# Nanobody replacements against osmotically inducible protein C

The target was osmotically inducible protein C from Mycobacteriaceae.

Target sequence: MTELWVERTGVRRYTGRSTRGAEVLIGSEDVEGVFTPGELMKIALAACSGMSSDQPLRRRLGDDYAATIRVSGAADREQERYPLLEEKLEVDLSGLSEQDRERLLIVVERATDQVCTVGRTLKSGTDVRFGVDERS

Starting nanobody, numbered sequentially rather than by an antibody scheme: EVQLVESGGGLVQPGGSLRLSCAASGFTISTYWMAWFRQAPGKEREFVAESLLGGPVNYGASVVGRFTMSRDDSKNTVYLQMNSLRAEDTAVYYCAAVNPDLELPYEEYWGQGTLVTVSS

Predicted starting complex, target first:
């Protein structure tokens, strides 16, 4: 089972790690070369959407298709949350007939709704529990 | 052992019908995206139909209105009802399965195919 943690590496600086050897640099918005926690949440959503729609896209466009997902959303400072996140899939569909394009777009949306656990979690909300283990 | 086994292919006259079956073993199709593809001699494999885990079946433009895909989860089997068959439907028809859950290892299975010949 993969374990996940973040280690503090400086003032508002953390490094995320996994038992599979993955790393991500996390920090404040003024720090170069790192993601903020909010940026990582948006990146996770975009990647999840991309991975969720990959099979339908590959089946119609081939294994070497190119795609980019743009993701955005401003924080609401009064509520301290992101009330709206928007994603836009950029992919070249010009090689498909209009009917196949229309059908593919429907399938992509449905596939993402079925499979993207990050998206489903954000849409429904989730319980979050925080505890402190005081080390001696 | 995981297997997908297509059956029901054969020789049929233009305008006729056939029903293909794809029986799965070694996994339960109820959590898999199921699909049909076909490959005519000398051509690339062509998408025919796809069943996600809910919603309408998605069809390729060349078969929409003539073919109907369905599932029977109790028999662990998918079907392709092919009506109004034409010579250009002649192909080997393949069943495929994909585990769509991103929290599980990627799994993609293919059957060996069943031949459909539409000829006078």
């Amino acid at each position: 089972m993969t374990e996940l943690w973040v280690e503090r590496t400086g003032v508002r600086r953390y490094t995320g790690r996994s038992t599979r050897g993955a790393e991500v640099l996390i920090g404040s918005e003024d720090v170069e070369g790192v993601f903020t926690p909010g940026e990582l949440m948006k990146i996770a959503l975009a990647a999840c959407s991309g991975m969720s729609s990959d099979q339908p896209l590959r089946r119609r466009l081939g294994d070497d298709y190119a795609a980019t997902i743009r993701v955005s959303g401003a924080a609401d400072r009064e509520q301290e949350r992101y009330p709206l996140l928007e994603e836009k899939l950029e992919v070249d569909l010009s090689g498909l007939s209009e009917q196949d394009r229309e059908r593919l777009l429907i399938v992509v949306e449905r596939a993402t709704d079925q499979v993207c656990t990050v998206g489903r979690t954000l849409k429904s909300g989730t319980d979050v529990r925080f505890g402190v283990d005081e080390r001696s | 052992e995981v297997q997908l086994v297509e059956s029901g292919g054969g020789l049929v006259q233009p305008g006729g019908s056939l029903r293909l079956s794809c029986a799965a073993s070694g996994f339960t199709i109820s959590t898999y995206w199921m699909a049909w593809f076909r490959q005519a001699p000398g051509k690339e494999r062509e998408f025919v139909a796809e069943s996600l885990l809910g919603g309408p079946v998605n069809y390729g433009a060349s078969v929409v209105g003539r073919f109907t895909m369905s599932r029977d989860d109790s028999k662990n089997t998918v079907y392709l009802q092919m009506n109004s068959l034409r010579a250009e439907d002649t192909a080997v028809y393949y069943c495929a399965a994909v585990n769509p859950d991103l929290e599980l290892p990627y799994e993609e299975y293919w059957g060996q195919g069943t031949l459909v010949t539409v000829s006078s």

All structures and effects on binding described here were computed by a prediction model, not measured in a laboratory.

## The CDR1 and CDR2 loops

The first design put threonine in place of Val57 in the binder's CDR2. The starting nanobody could not be placed reliably on the target, so valine had no known partners. The replacement was predicted to diminish binding. The binding mode remained uncertain, leaving no contacts to explain the result.

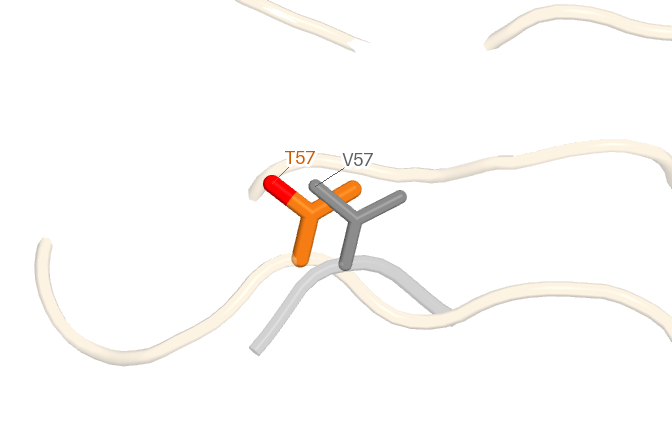
Threonine (orange) in place of binder Val57 (gray), with no target residue (blue in close-ups) near enough to be drawn. Dashes in these pictures mark polar contacts in a single prediction; a bond that most other predictions lack is treated as absent in the text.

The next design, also made from the start, had threonine in place of Leu52, another CDR2 residue without assignable contacts. It scored below the starting nanobody and likewise lacked a dependable position on the target.

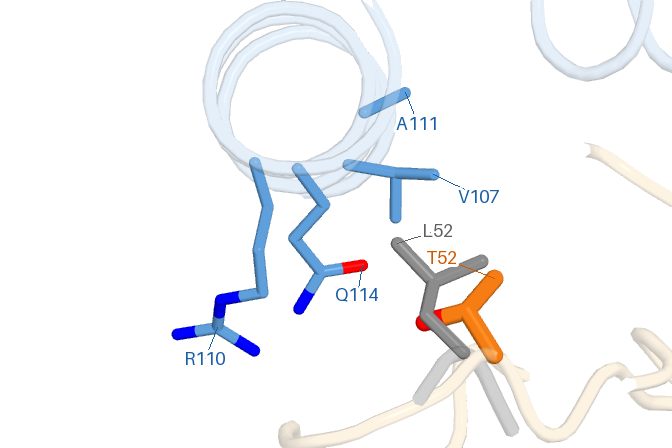
Threonine in place of binder Leu52, beside target Val107, Arg110, Ala111 and Gln114.

In CDR1, methionine was tried in place of Trp33, whose partners were equally unclear. Predicted affinity was lower. The complex was again too uncertain to interpret, and the starting sequence remained the best design so far.

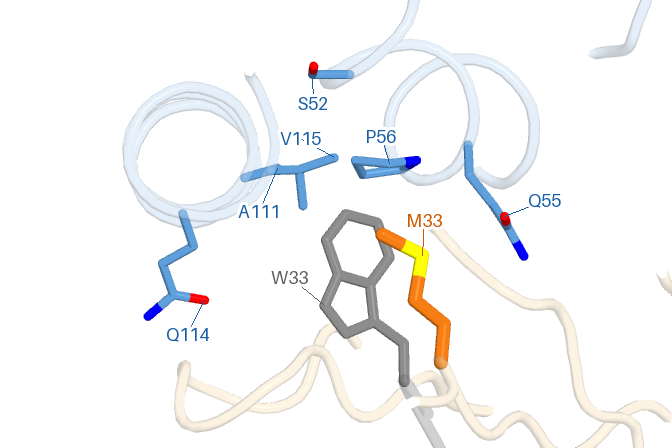
Methionine in place of binder Trp33, near target Gln55, Pro56, Ala111, Gln114 and Val115.

Back in CDR2, phenylalanine went in place of Pro56, which had no defined contacts either. This was predicted to boost binding, and it was carried forward. The nanobody now took up a definite position, with Phe56 against Ile106, Val107 and Arg110 on a target helix. The ring probably covered the nonpolar patch formed by the branched side chains and the arginine's stem, though removing proline may also have freed the loop.

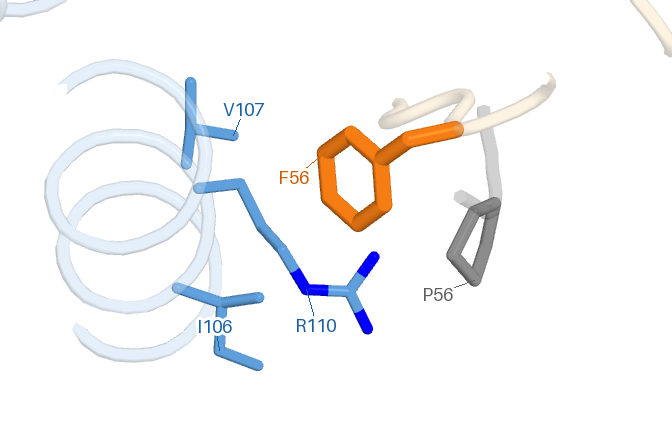
Phenylalanine in place of binder Pro56, with target Ile106, Val107 and Arg110.

## Side chains facing the target helices

With Phe56 present, threonine was put in place of CDR2's Glu50, which formed a salt bridge with target Arg60 and rested on Val107. The modelled interaction got much weaker, and the nanobody lost its defined position. A short, neutral side chain presumably could not replace glutamate's pairing with arginine.

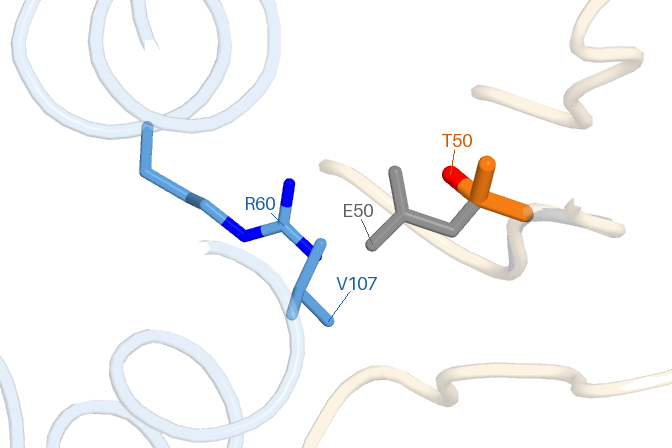
Threonine in place of binder Glu50, overlaid on the earlier design's pose beside target Arg60 and Val107.

Another design had arginine in place of Trp33. The tryptophan lay against target Gln55, Pro56, Ala111 and Val115 and hydrogen-bonded to Gln114. Predicted affinity was far lower, and no reliable complex emerged. Arginine probably lacked the broad ring needed to span these helical segments, and it brought positive charge toward an arginine-rich surface.

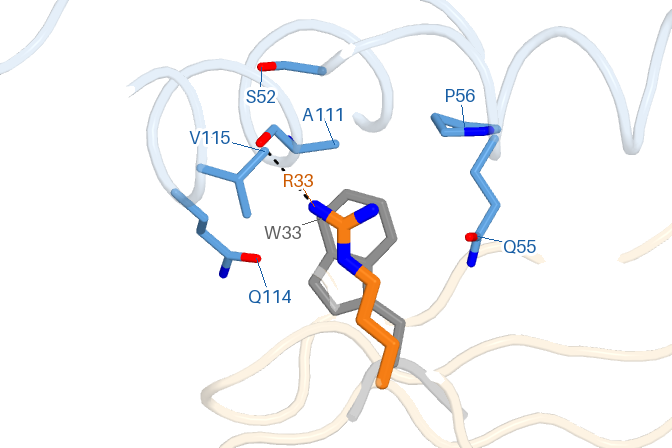
Arginine in place of binder Trp33, near target Gln55, Pro56, Ala111, Gln114 and Val115.

Lysine was then tried in place of Leu52, which nestled against target Val107, Arg110 and Ala111. This was expected to reduce affinity sharply, so the Phe56 design stayed the best so far. The binding mode again became uncertain, plausibly because a positive charge was poorly tolerated on a largely nonpolar patch beside Arg110.

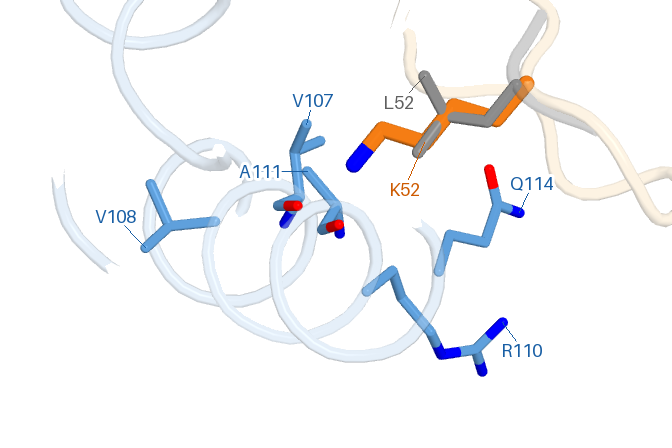
Lysine in place of binder Leu52, overlaid on the earlier design's pose near target Val107, Arg110 and Ala111.

## Around target Gln114, Arg60 and Gln55

The next design placed glutamine instead of leucine at binder position 53, whose backbone hydrogen-bonded to target Gln114. Predicted affinity was essentially unchanged, and leucine was kept. The bond survived, as expected for a backbone contact. Elsewhere, binder Glu50 traded its salt bridge with Arg60 for one with Arg59 and a hydrogen bond to Gln55. Binder Phe47 also met Arg59, while binder Ala61 left target Gln99 and Asp100. These shifts apparently balanced out.

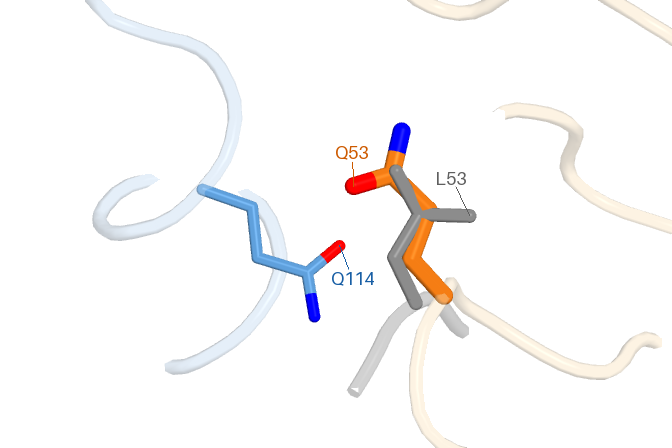
Glutamine in place of binder Leu53, beside target Gln114.

Aspartate went in place of CDR2's Asn58, which hydrogen-bonded to the backbone of target Arg103. The modelled interaction got stronger, making this the best design so far. Asp58 formed a salt bridge with target Arg60 and touched Val107. Binder Glu50 gave up Arg60 to lie against Gln55 and hydrogen-bond with it, binder Phe47 moved from Arg60 to Arg59, and binder Ala61 lost contact with Gln99. The added negative charge likely suited the target's neighboring arginines.

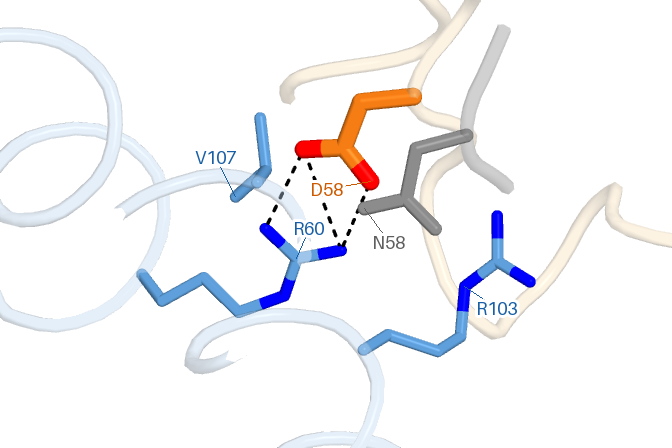
Aspartate in place of binder Asn58, with target Arg60, Arg103 and Val107.

In the design carrying Phe56 and Asp58, proline was put in place of Leu53, which now leaned on target Gln114 as well as bonding to it through the backbone. The result scored below the best design so far. Proline only grazed Gln114, and binder Trp33 lost its hydrogen bond to that residue, although binder Pro100 reached target Val115. Proline's rigid ring may have fitted this stretch of loop poorly.

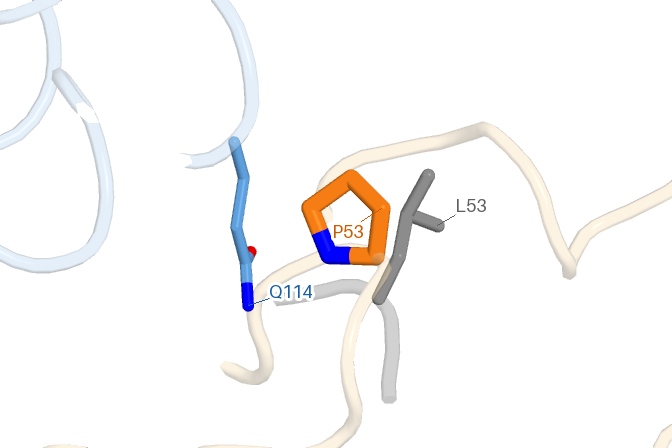
Proline in place of binder Leu53, beside target Gln114.

In CDR3, threonine was tried in place of Val98, which sat against target Gln55. This was predicted to boost binding greatly and was carried forward. Thr98 kept the contact and added a hydrogen bond to Gln55. Because threonine has nearly the shape of valine, its hydroxyl probably gave the glutamine's amide a polar partner without disturbing the fit.

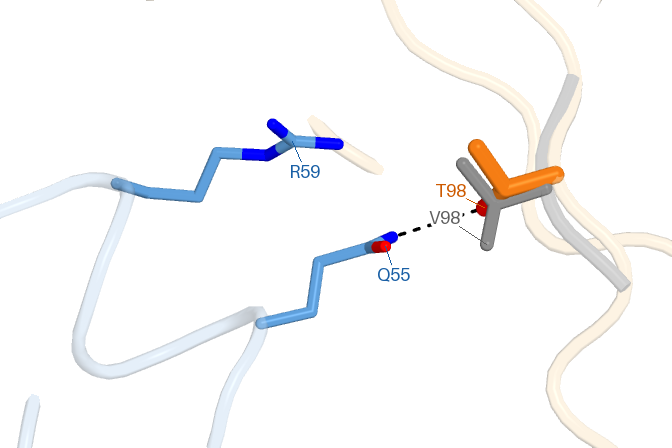
Threonine in place of binder Val98, with target Gln55 and Arg59.

Proline in place of Leu53 was tried again, now with Thr98 present and leucine still touching and backbone-bonded to target Gln114. Predicted affinity was lower. This time proline retained both interactions, so the contacts did not explain the drop, and a broken bond could not account for both proline results.

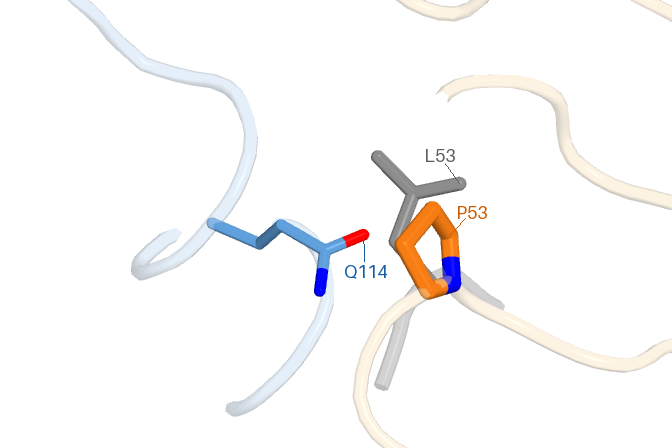
Proline in place of binder Leu53 in the Thr98 design, beside target Gln114.

## The CDR1 and CDR2 surface

A further design had tyrosine in place of Val57, which made no consistent contact with the target. It scored far below the best design so far. Tyrosine found no lasting partner either, and binder Leu53 stopped resting on Gln114. The bulky ring might have disturbed CDR2, but the contacts hardly explained so large an effect.

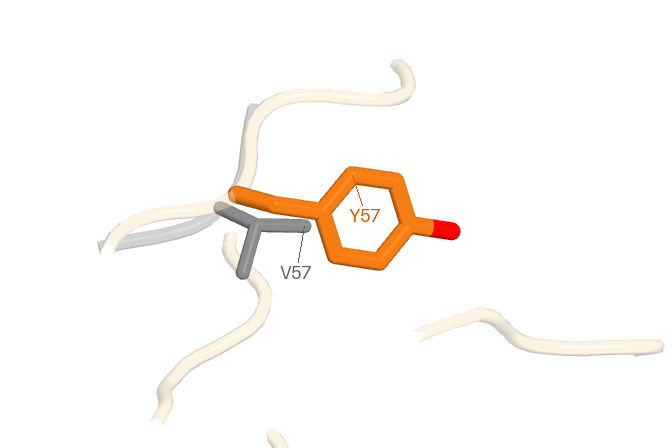
Tyrosine in place of binder Val57, with no target residue near enough to be drawn.

Tyrosine was also tried in place of Trp33, which still covered target Gln55, Pro56, Ala111 and Val115 and hydrogen-bonded to Gln114. The replacement was expected to reduce affinity and was not kept. Tyrosine merely brushed Gln55, Ala111, Gln114 and Val115. Binder Leu53 lost its packing against Gln114, while binder Pro100 gained contact with Val115. Together with the methionine and arginine results, this suggested that the site needed tryptophan's particular size and shape.

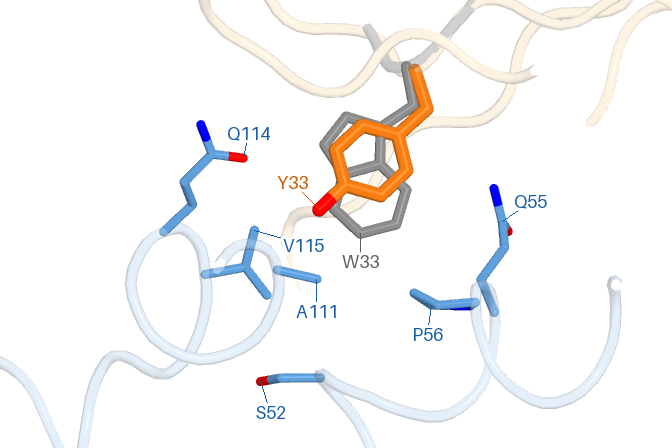
Tyrosine in place of binder Trp33, near target Gln55, Pro56, Ala111, Gln114 and Val115.

Valine went in place of Leu52, which touched target Val107, Arg110 and Ala111. The modelled interaction got weaker. Valine reached only Val107, and binder Leu53 no longer lay against Gln114. Nonpolar character alone seemed insufficient without leucine's reach, consistent with the earlier result for the similarly short threonine.

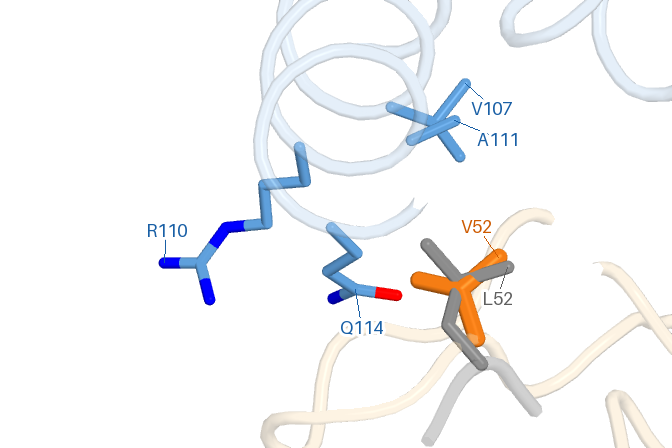
Valine in place of binder Leu52, with target Val107, Arg110, Ala111 and Gln114.

## The whole interface

The best design overall had phenylalanine in place of Pro56, aspartate in place of Asn58 and threonine in place of Val98. Its predicted affinity was far higher than that of the start, and its interface was modelled with moderate confidence.

Final sequence: EVQLVESGGGLVQPGGSLRLSCAASGFTISTYWMAWFRQAPGKEREFVAESLLGGFVDYGASVVGRFTMSRDDSKNTVYLQMNSLRAEDTAVYYCAATNPDLELPYEEYWGQGTLVTVSS

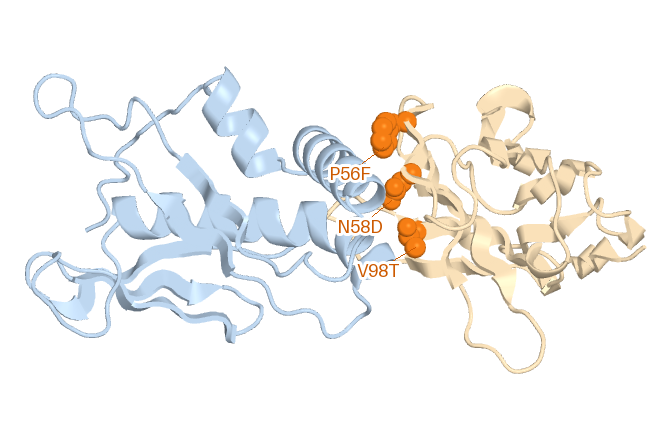
The final complex, with the target pale blue, the binder pale orange and the replaced side chains as orange spheres.

The predictions favored large nonpolar side chains along the target surface from Ile106 to Val115: phenylalanine at binder position 56, leucine at 52 and tryptophan at 33, which also reached across to Gln55 and Pro56. Around target Gln55, Arg59 and Arg60, they favored acidic and hydrogen-bonding partners. In the final model, binder Glu50 paired with Arg59 and Asp58 with Arg60, while Glu50 and Thr98 both hydrogen-bonded to Gln55.

Other binder contacts were never varied: Phe37 and Phe47 on Arg59, the Tyr59 backbone with Arg60, Val64 on Arg103, and Leu102 on Met51 and Val115.

The predictions argued against smaller or positively charged side chains at binder positions 33 and 52, exchanging the acid at 50 for threonine, and proline at 53, where glutamine was tolerated. They also favored keeping Val57 over threonine or tyrosine, even though it had no steady partner on the target.